Interviewer: This site on a bacterial GIY-YIG domain-containing protein mixes exposed hydrophobic side chains with charged and polar ones. How does an antibody Fv cover the first kind while satisfying the second?

The target: MQKQPCVYFLSSVNKNALYIGVTSNLKKRVWLHKSNAVNGFSKRYQTHELIYFELYSTMDLAIAREKQVKKWRRQWKNELVDTHNPEWLDLYLSL

The starting Fv, numbered sequentially along each chain: VH: QVHLQQSGAELMKPGASVKISCKATGYTFTNYAIEWVKQRPGHGLEWLGEILPRIGITHYNEKFKGKATFTTDTSSNTAYMQLSSLTSEDSAVYYCSRGRFLIQMEYWGQGTSVTVSS VL: DIVMTQATPSIPVTPGESVSISCRSNKSLTYGNGLTFLYWFLQRPGQSPRLLIFRASNRASGVPDRFSGSGSGTAFTLRISRVEAADVGIYFCLQSLQRPATFGAGTKLELK

In silico complex, binder last:
Amino acid sequence: MQKQPCVYFLSSVNKNALYIGVTSNLKKRVWLHKSNAVNGFSKRYQTHELIYFELYSTMDLAIAREKQVKKWRRQWKNELVDTHNPEWLDLYLSL
Amino acid sequence: QVHLQQSGAELMKPGASVKISCKATGYTFTNYAIEWVKQRPGHGLEWLGEILPRIGITHYNEKFKGKATFTTDTSSNTAYMQLSSLTSEDSAVYYCSRGRFLIQMEYWGQGTSVTVSS
Amino acid sequence: DIVMTQATPSIPVTPGESVSISCRSNKSLTYGNGLTFLYWFLQRPGQSPRLLIFRASNRASGVPDRFSGSGSGTAFTLRISRVEAADVGIYFCLQSLQRPATFGAGTKLELK
């Protein structure tokens, strides 16, 4: 099974909480979030909606991007989603 | 009806700068990225990068970072690209395009020809 | 950068024929169970590019059903059945899996 480095955004249904993560297996990782198998912020705030992601050739590139995006103000993170997925639709079923 | 109207052709001298406009109509300007594409005969199409209009977040193709600068004016629904320090390599047709994640470059402007004379 | 290759620069056709245009990438563009970041564009003479196919096999709005896309991984095909005079132009593939997005060099479709 090939690894695919990825930076991803999860949202709560009410859009108030936004989780930024990095993984090599997006489908499995989002499934773990949706099933509350990941403790911490995602379980506490129910960030289960996959609303955006970016694919990279290496984990180093994905981690660098994740670190960059985590430093953004919430307004900038919202802009990225509002532009590319304005209805904030859950993309999980497209995986 | 989505429409991207670009500014007219430019004849420029080496070393100058030029600014190309792309006026958007028929949709909510701040809801889509504007992407820029360069087309030269013999070199095909090259993606220059994108700008997210509401705040102006940019992502440049590293090859063109420093050459191209993207801005927007949301009050006029217009995206801009500035090309600096022009050389003959910058002679091309430049397109703006509108896209979203998963449906890239769905609508295109008519193109702006830039000619840099030696 | 991901390299996109369209090995055939020009294909002469007679109206009514079917034609296939090939595009290859040096890295897989397929993600998950079929999400493929491959796009096809037509640039008619004197015009800007027009999106034909998004995500390898989905026709864009207003594109006739005689255009179809197929392929996955690193190999992709655009098929045009019953070619018409209006189909003349240059066909480009584009990958958007990884930035920078990159285009193939194009395949020109010409009438005999």
């Amino acid at each position: 099974m090939q690894k695919q480095p990825c930076v991803y955004f999860l949202s709560s249904v009410n859009k108030n909480a936004l989780y930024i993560g990095v993984t090599s297996n997006l489908k499995k990782r989002v499934w773990l979030h949706k099933s509350n198998a990941v403790n911490g912020f995602s379980k506490r705030y129910q960030t289960h909606e996959l609303i955006y992601f970016e694919l990279y050739s290496t984990m180093d590139l994905a981690i660098a991007r994740e670190k960059q995006v985590k430093k953004w103000r919430r307004q900038w993170k919202n802009e990225l989603v509002d532009t590319h997925n304005p209805e904030w639709l859950d993309l999980y079923l497209s995986l | 009806q989505v429409h991207l109207q670009q500014s007219g052709a430019e004849l420029m001298k080496p070393g100058a700068s030029v600014k190309i406009s792309c006026k958007a109509t028929g949709y909510t300007f701040t809801n889509y990225a504007i992407e820029w594409v360069k087309q030269r005969p013999g070199h095909g199409l090259e993606w220059l990068g994108e700008i997210l209009p509401r705040i102006g977040i940019t992502h440049y193709n590293e090859k063109f970072k420093g050459k191209a600068t993207f801005t927007t004016d949301t009050s006029s629904n217009t995206a801009y690209m500035q090309l600096s320090s022009l050389t003959s390599e910058d002679s091309a047709v430049y397109y703006c395009s509108r896209g979203r994640f998963l449906i890239q470059m769905e609508y295109w402007g008519q193109g702006t020809s830039v000619t840099v004379s030696s | 950068d991901i390299v996109m290759t369209q090995a055939t620069p020009s294909i002469p056709v007679t109206p009514g024929e079917s034609v296939s245009i090939s595009c290859r990438s040096n890295k897989s563009l397929t993600y998950g169970n079929g999400l493929t970041f491959l796009y096809w564009f037509l640039q008619r003479p004197g015009q800007s590019p027009r999106l034909l196919i998004f995500r390898a096999s989905n026709r864009a709005s207003g594109v006739p059903d005689r255009f179809s896309g197929s392929g996955s991984g690193t190999a992709f095909t655009l098929r045009i059945s019953r070619v018409e005079a209006a189909d003349v132009g240059i066909y480009f593939c584009l990958q958007s899996l990884q930035r920078p997005a990159t285009f193939g060099a194009g395949t020109k479709l010409e009438l005999k």

Designer: It begins with heavy-chain CDR-H2 against the target helix bearing Trp76 and Glu79, CDR-H3 beside His84, and the light chain over the strand bearing Phe53 and Leu55. All structures and binding outcomes here are computed, not measured.

Interviewer: What does phenylalanine in place of light-chain Gly32, in CDR-L1, do?

Designer: It is expected to enhance affinity greatly. Glycine has no steady contact, whereas the ring lies against target Leu26, Lys27 and Tyr92, probably covering nonpolar surface left bare before. Neighbouring light-chain Asn33 also gains a hydrogen bond to the target's Leu91 backbone. This variant becomes the template.

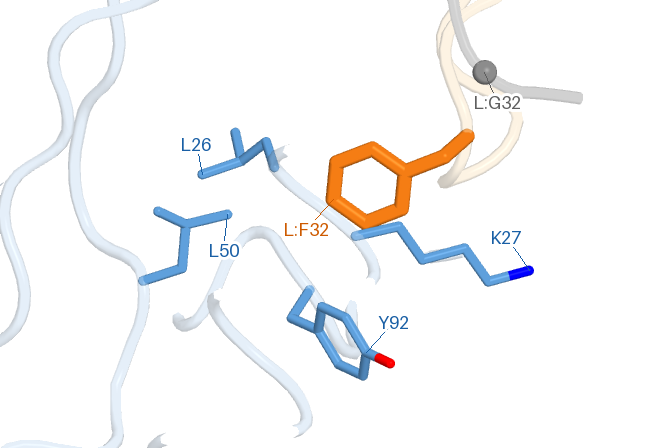
Phenylalanine in place of light-chain Gly32 near Leu26, Lys27 and Tyr92, with the old side chain gray, the new one orange and target residues blue. Only one of the repeated predictions is pictured each time, with dashes for its possible hydrogen bonds; the description keeps to bonds found in a majority of the models.

Interviewer: And phenylalanine in place of heavy-chain Leu52, in CDR-H2?

Designer: That is expected to reduce affinity sharply. Leucine fits against target Glu79, Leu80 and Thr83, while the variant has no reliably placed complex. The rigid ring may be too bulky against this helix, so leucine stays.

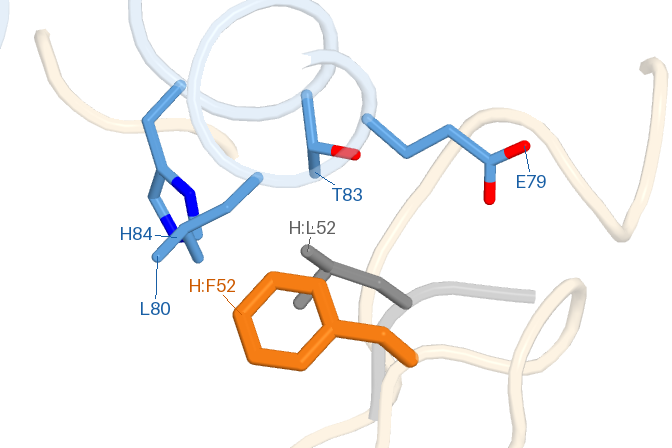
Phenylalanine in place of heavy-chain Leu52, with target Glu79, Leu80 and Thr83.

Interviewer: What about tyrosine in place of heavy-chain Arg54, in the same loop?

Designer: Here too the mutation is expected to reduce affinity greatly. Arginine forms a salt bridge with target Glu79, which neutral tyrosine cannot replace. That loss is a plausible cause, though the variant's position on the target is uncertain.

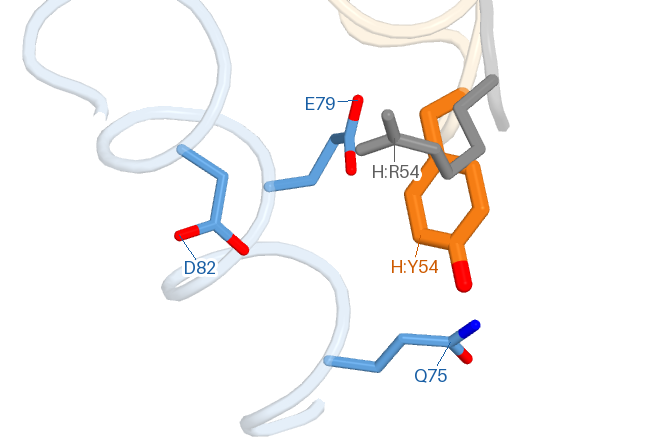
Tyrosine in place of heavy-chain Arg54, overlaid on the template's pose, with target Gln75, Glu79 and Asp82.

Interviewer: Suppose the light chain takes arginine in place of Asn33 and, in CDR-L3, valine in place of Leu97.

Designer: The pair is expected to reduce affinity substantially. Arginine gives up the hydrogen bond to the target's Leu91 backbone and brings positive charge near target Lys27. Valine still touches target Leu55, but light-chain Tyr31 loses target Leu26 and Phe53. Repulsion may contribute, although the two mutations cannot be judged separately.

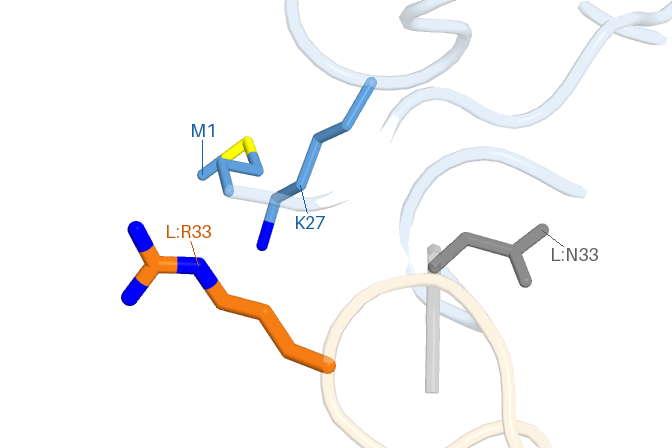
Arginine in place of light-chain Asn33, with target Met1 and Lys27 and the template overlaid on the variant's pose.

Interviewer: How does aspartate in place of light-chain Tyr31 fare?

Designer: It is expected to reduce affinity severely. This CDR-L1 tyrosine rests on target Gln4, Leu26, Phe53 and Leu55, and with aspartate no dependable arrangement emerges. A short, charged side chain presumably covers that mostly hydrophobic patch poorly and is costly to strip of water.

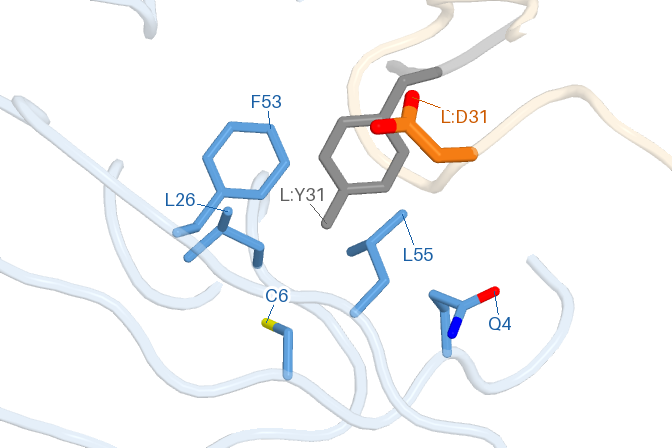
Aspartate in place of light-chain Tyr31, with target Gln4, Leu26, Phe53 and Leu55.

Interviewer: And histidine in place of light-chain Tyr31, with glycine in place of light-chain Phe32?

Designer: Together they are expected to reduce affinity by a wide margin. The template's two rings cover target Leu26, Phe53, Leu55 and Tyr92 between them. One becomes smaller and more polar, the other disappears, and the docking becomes uncertain. Histidine's own share is unknown.

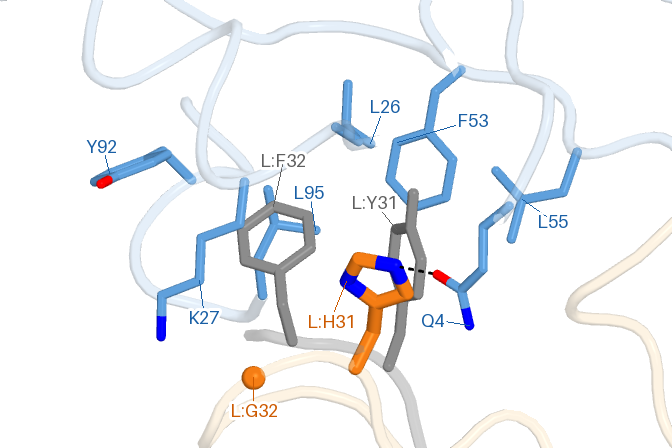
Histidine and glycine in place of light-chain Tyr31 and Phe32, with target Leu26, Phe53, Leu55 and Tyr92.

Interviewer: In the heavy chain, what follows from valine in place of Thr58 and proline in place of Phe101?

Designer: This variant is expected to reduce affinity greatly. Thr58 in CDR-H2 has no lasting contact. Phe101 in CDR-H3 touches target Phe53, His84 and Leu91, and its backbone hydrogen-bonds to His84. Proline lacks an amide hydrogen and restricts the loop, which could disturb that bond. But no trustworthy complex is predicted, and valine may matter too.

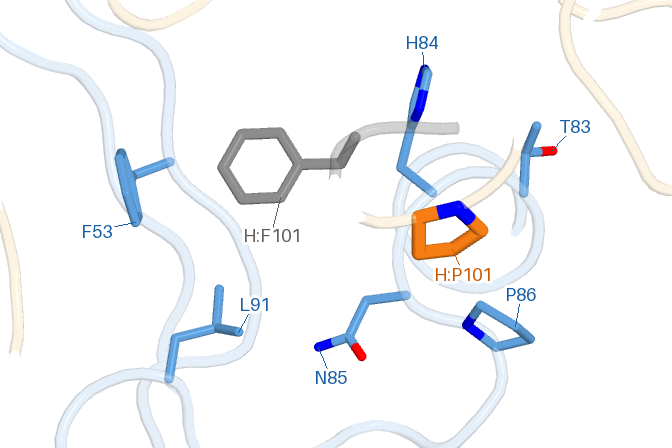
Proline in place of heavy-chain Phe101, overlaid on the template's pose, with target Phe53, His84 and Leu91.

Interviewer: What of leucine in place of heavy-chain Asn31, with proline in place of light-chain Leu97?

Designer: The combination is expected to reduce affinity steeply. In CDR-H1, asparagine only grazes target Thr83, and leucine merely brushes it and Asp82 and Pro86. Proline keeps the contact with target Leu55, but the Fv shifts, and heavy-chain Arg54 trades its salt bridge from target Glu79 to Asp82. Either mutation could drive that movement.

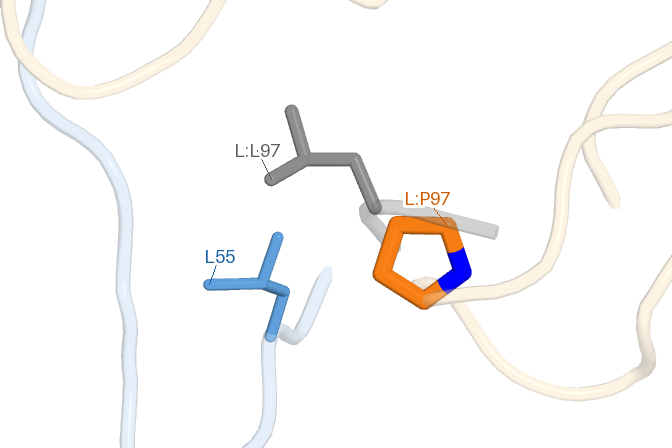
Proline in place of light-chain Leu97, with target Leu55.

Interviewer: And tyrosine in place of light-chain Asn33, alone?

Designer: It is expected to reduce affinity greatly. The ring reaches target Lys27 and Leu95, but the hydrogen bond to the Leu91 backbone goes. Heavy-chain Phe101 also loses its bond to target His84, and heavy-chain Arg54 again switches to Asp82. Since arginine also forfeits the Leu91 bond, a small polar side chain seems to suit position 33.

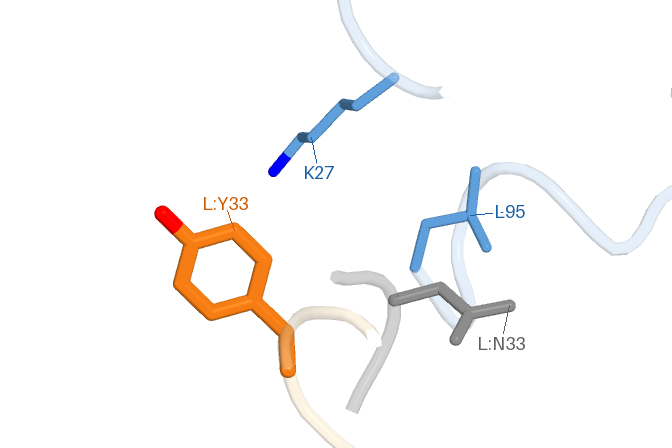
Tyrosine in place of light-chain Asn33, with target Lys27 and Leu95 and the template overlaid on the variant's pose.

Interviewer: What happens with isoleucine in place of light-chain Gln98, in CDR-L3?

Designer: That mutation is expected to reduce affinity, though less drastically. Glutamine lies along target Leu55, Tyr56 and Ser57. Isoleucine exchanges Ser57 for Gln4, and light-chain Asn33 loses its hydrogen bond. A branched, nonpolar residue may suit this partly polar edge less well. The template is unchanged.

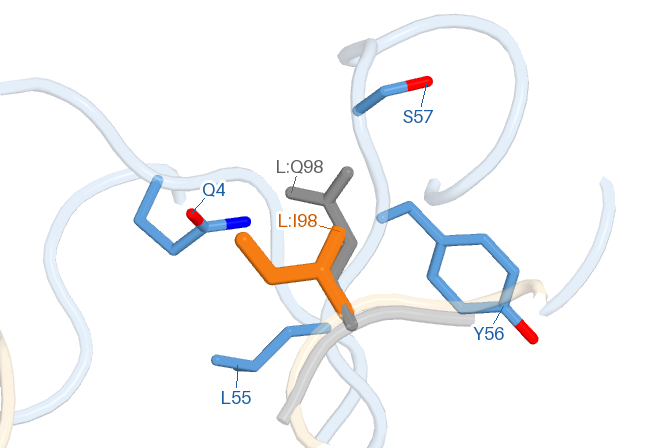
Isoleucine in place of light-chain Gln98, with target Gln4, Leu55, Tyr56 and Ser57.

Interviewer: And phenylalanine in place of light-chain Tyr31?

Designer: This one is expected to enhance affinity. The ring keeps target Leu26, Phe53 and Leu55 and gives up only Gln4. Taken with the aspartate and histidine variants, that suggests the patch prefers a nonpolar ring and has little use for the hydroxyl. Phe31 joins the template.

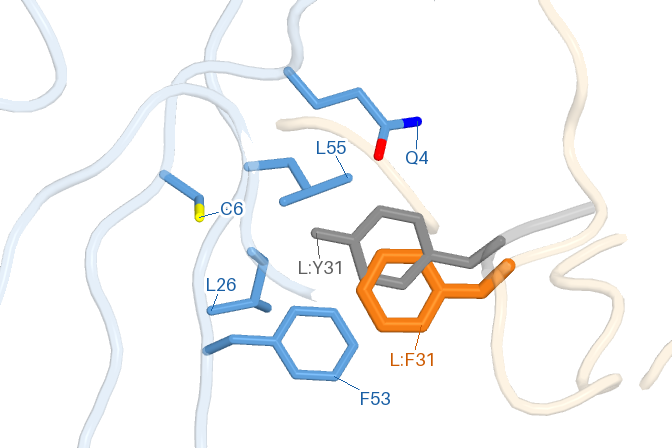
Phenylalanine in place of light-chain Tyr31, with target Gln4, Leu26, Phe53 and Leu55.

Interviewer: On that template, what does glycine in place of light-chain Phe32 do?

Designer: It is expected to reduce affinity sharply. Contact with target Leu26, Lys27 and Tyr92 gives way to a faint touch on Leu95. Light-chain Phe31 picks up target Gln4 and Leu95, and light-chain Asn33 swaps its Leu91 bond for a backbone bond with Leu95, but these apparently cannot compensate. Phe32 stays.

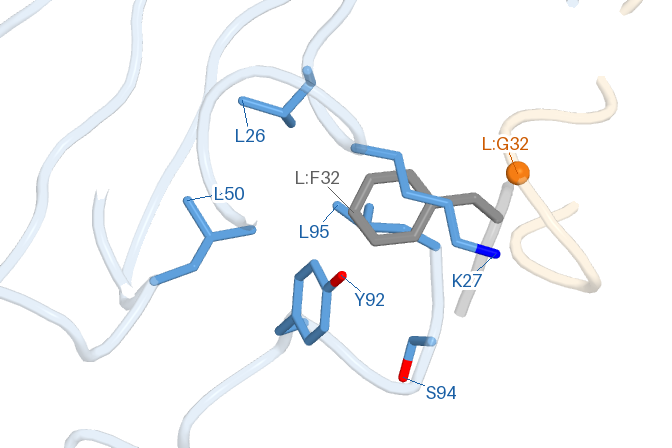
Glycine in place of light-chain Phe32, with target Leu26, Lys27, Tyr92 and Leu95.

Interviewer: What about methionine in place of both heavy-chain Phe101 and light-chain Arg99?

Designer: Jointly they are expected to enhance affinity. Heavy-chain Met101 keeps its contact and backbone bond with target His84, touching Tyr52 instead of Phe53 and Leu91, while light-chain Phe37 takes up Phe53. In CDR-L3, Met99 preserves the backbone bond with target Leu55, trades Glu54 for Tyr56, and removes a positive charge near target Arg65. Relieved repulsion may help, but neither mutation earns the credit alone. Both enter the template.

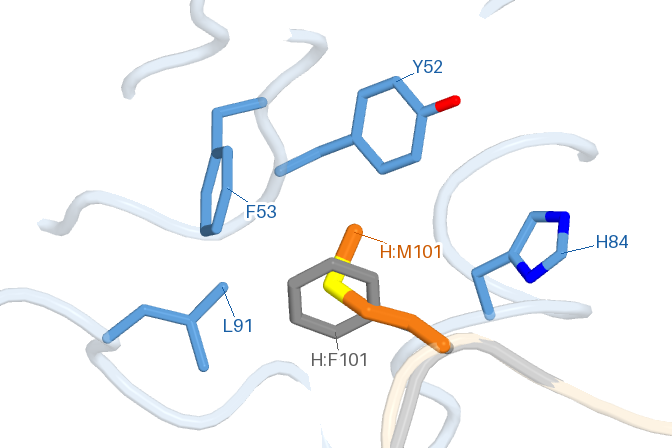
Methionine in place of heavy-chain Phe101, with target Tyr52, Phe53, His84 and Leu91.

Interviewer: And leucine in place of heavy-chain Met101, with glycine in place of light-chain Phe32?

Designer: Those mutations are expected to reduce affinity greatly. Leucine moves from target Tyr52 to Phe53 and adds a backbone bond with His84. Glycine abandons target Leu26, Lys27 and Tyr92, and the Leu91 hydrogen bond disappears. The missing ring is the likelier cause, given its earlier removal.

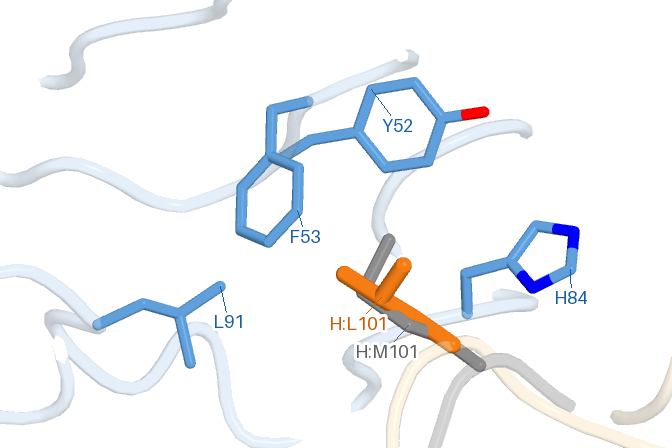
Leucine in place of heavy-chain Met101, with target Tyr52, Phe53 and His84.

Interviewer: What if Met101 stays, with only glycine in place of light-chain Phe32?

Designer: Even alone, it is expected to reduce affinity greatly. The same ring contacts and Leu91 bond vanish, despite heavy-chain Met101 now reaching Leu91. Glycine thus suffices for a large predicted loss, leaving leucine's effect unresolved.

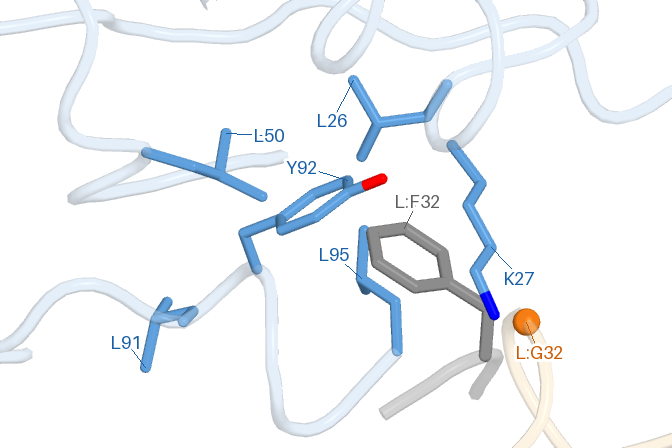
Glycine in place of light-chain Phe32, with target Leu26, Lys27, Leu91 and Tyr92.

Interviewer: Which design comes out best overall?

Designer: The template with light-chain Phe31, Phe32 and Met99 and heavy-chain Met101. It is expected to enhance affinity greatly over the start, and its interface is confidently predicted.

Its sequence: VH: QVHLQQSGAELMKPGASVKISCKATGYTFTNYAIEWVKQRPGHGLEWLGEILPRIGITHYNEKFKGKATFTTDTSSNTAYMQLSSLTSEDSAVYYCSRGRMLIQMEYWGQGTSVTVSS VL: DIVMTQATPSIPVTPGESVSISCRSNKSLTFFNGLTFLYWFLQRPGQSPRLLIFRASNRASGVPDRFSGSGSGTAFTLRISRVEAADVGIYFCLQSLQMPATFGAGTKLELK

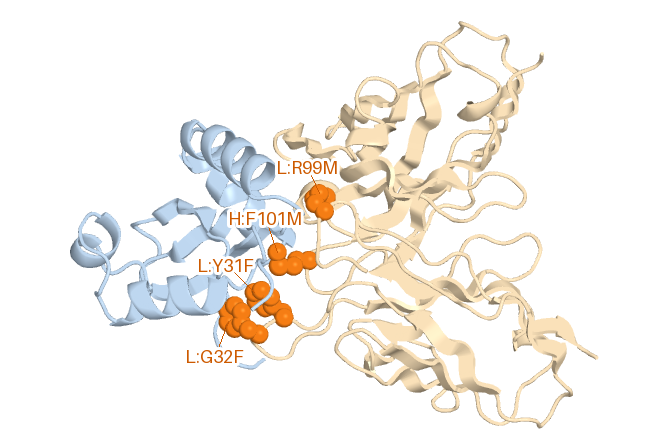
The final complex, with the target pale blue, the binder pale orange and side chains that differ from the start as orange spheres.

Interviewer: So what does this target want from a binder?

Designer: The predictions favor nonpolar rings at light-chain 31 and 32, over target Leu26, Phe53 and Tyr92, with the best-supported case at 32. They favor small, polar light-chain Asn33 bonding to the Leu91 backbone, and light-chain Gln98 along the edge by Ser57. On the heavy chain, they favor leucine at 52 against the helix and positive Arg54 paired with Glu79. Methionines at heavy-chain 101 and light-chain 99 are favored as a pair, keeping backbone bonds to His84 and Leu55.

They disfavor glycine at light-chain 32, aspartate at light-chain 31, bulk at light-chain 33 or heavy-chain 52, and giving up the Glu79 salt bridge. More tentatively, since the evidence comes from paired mutations, they argue against proline in these CDR3 contacts and positive charge near target Lys27 or Arg65.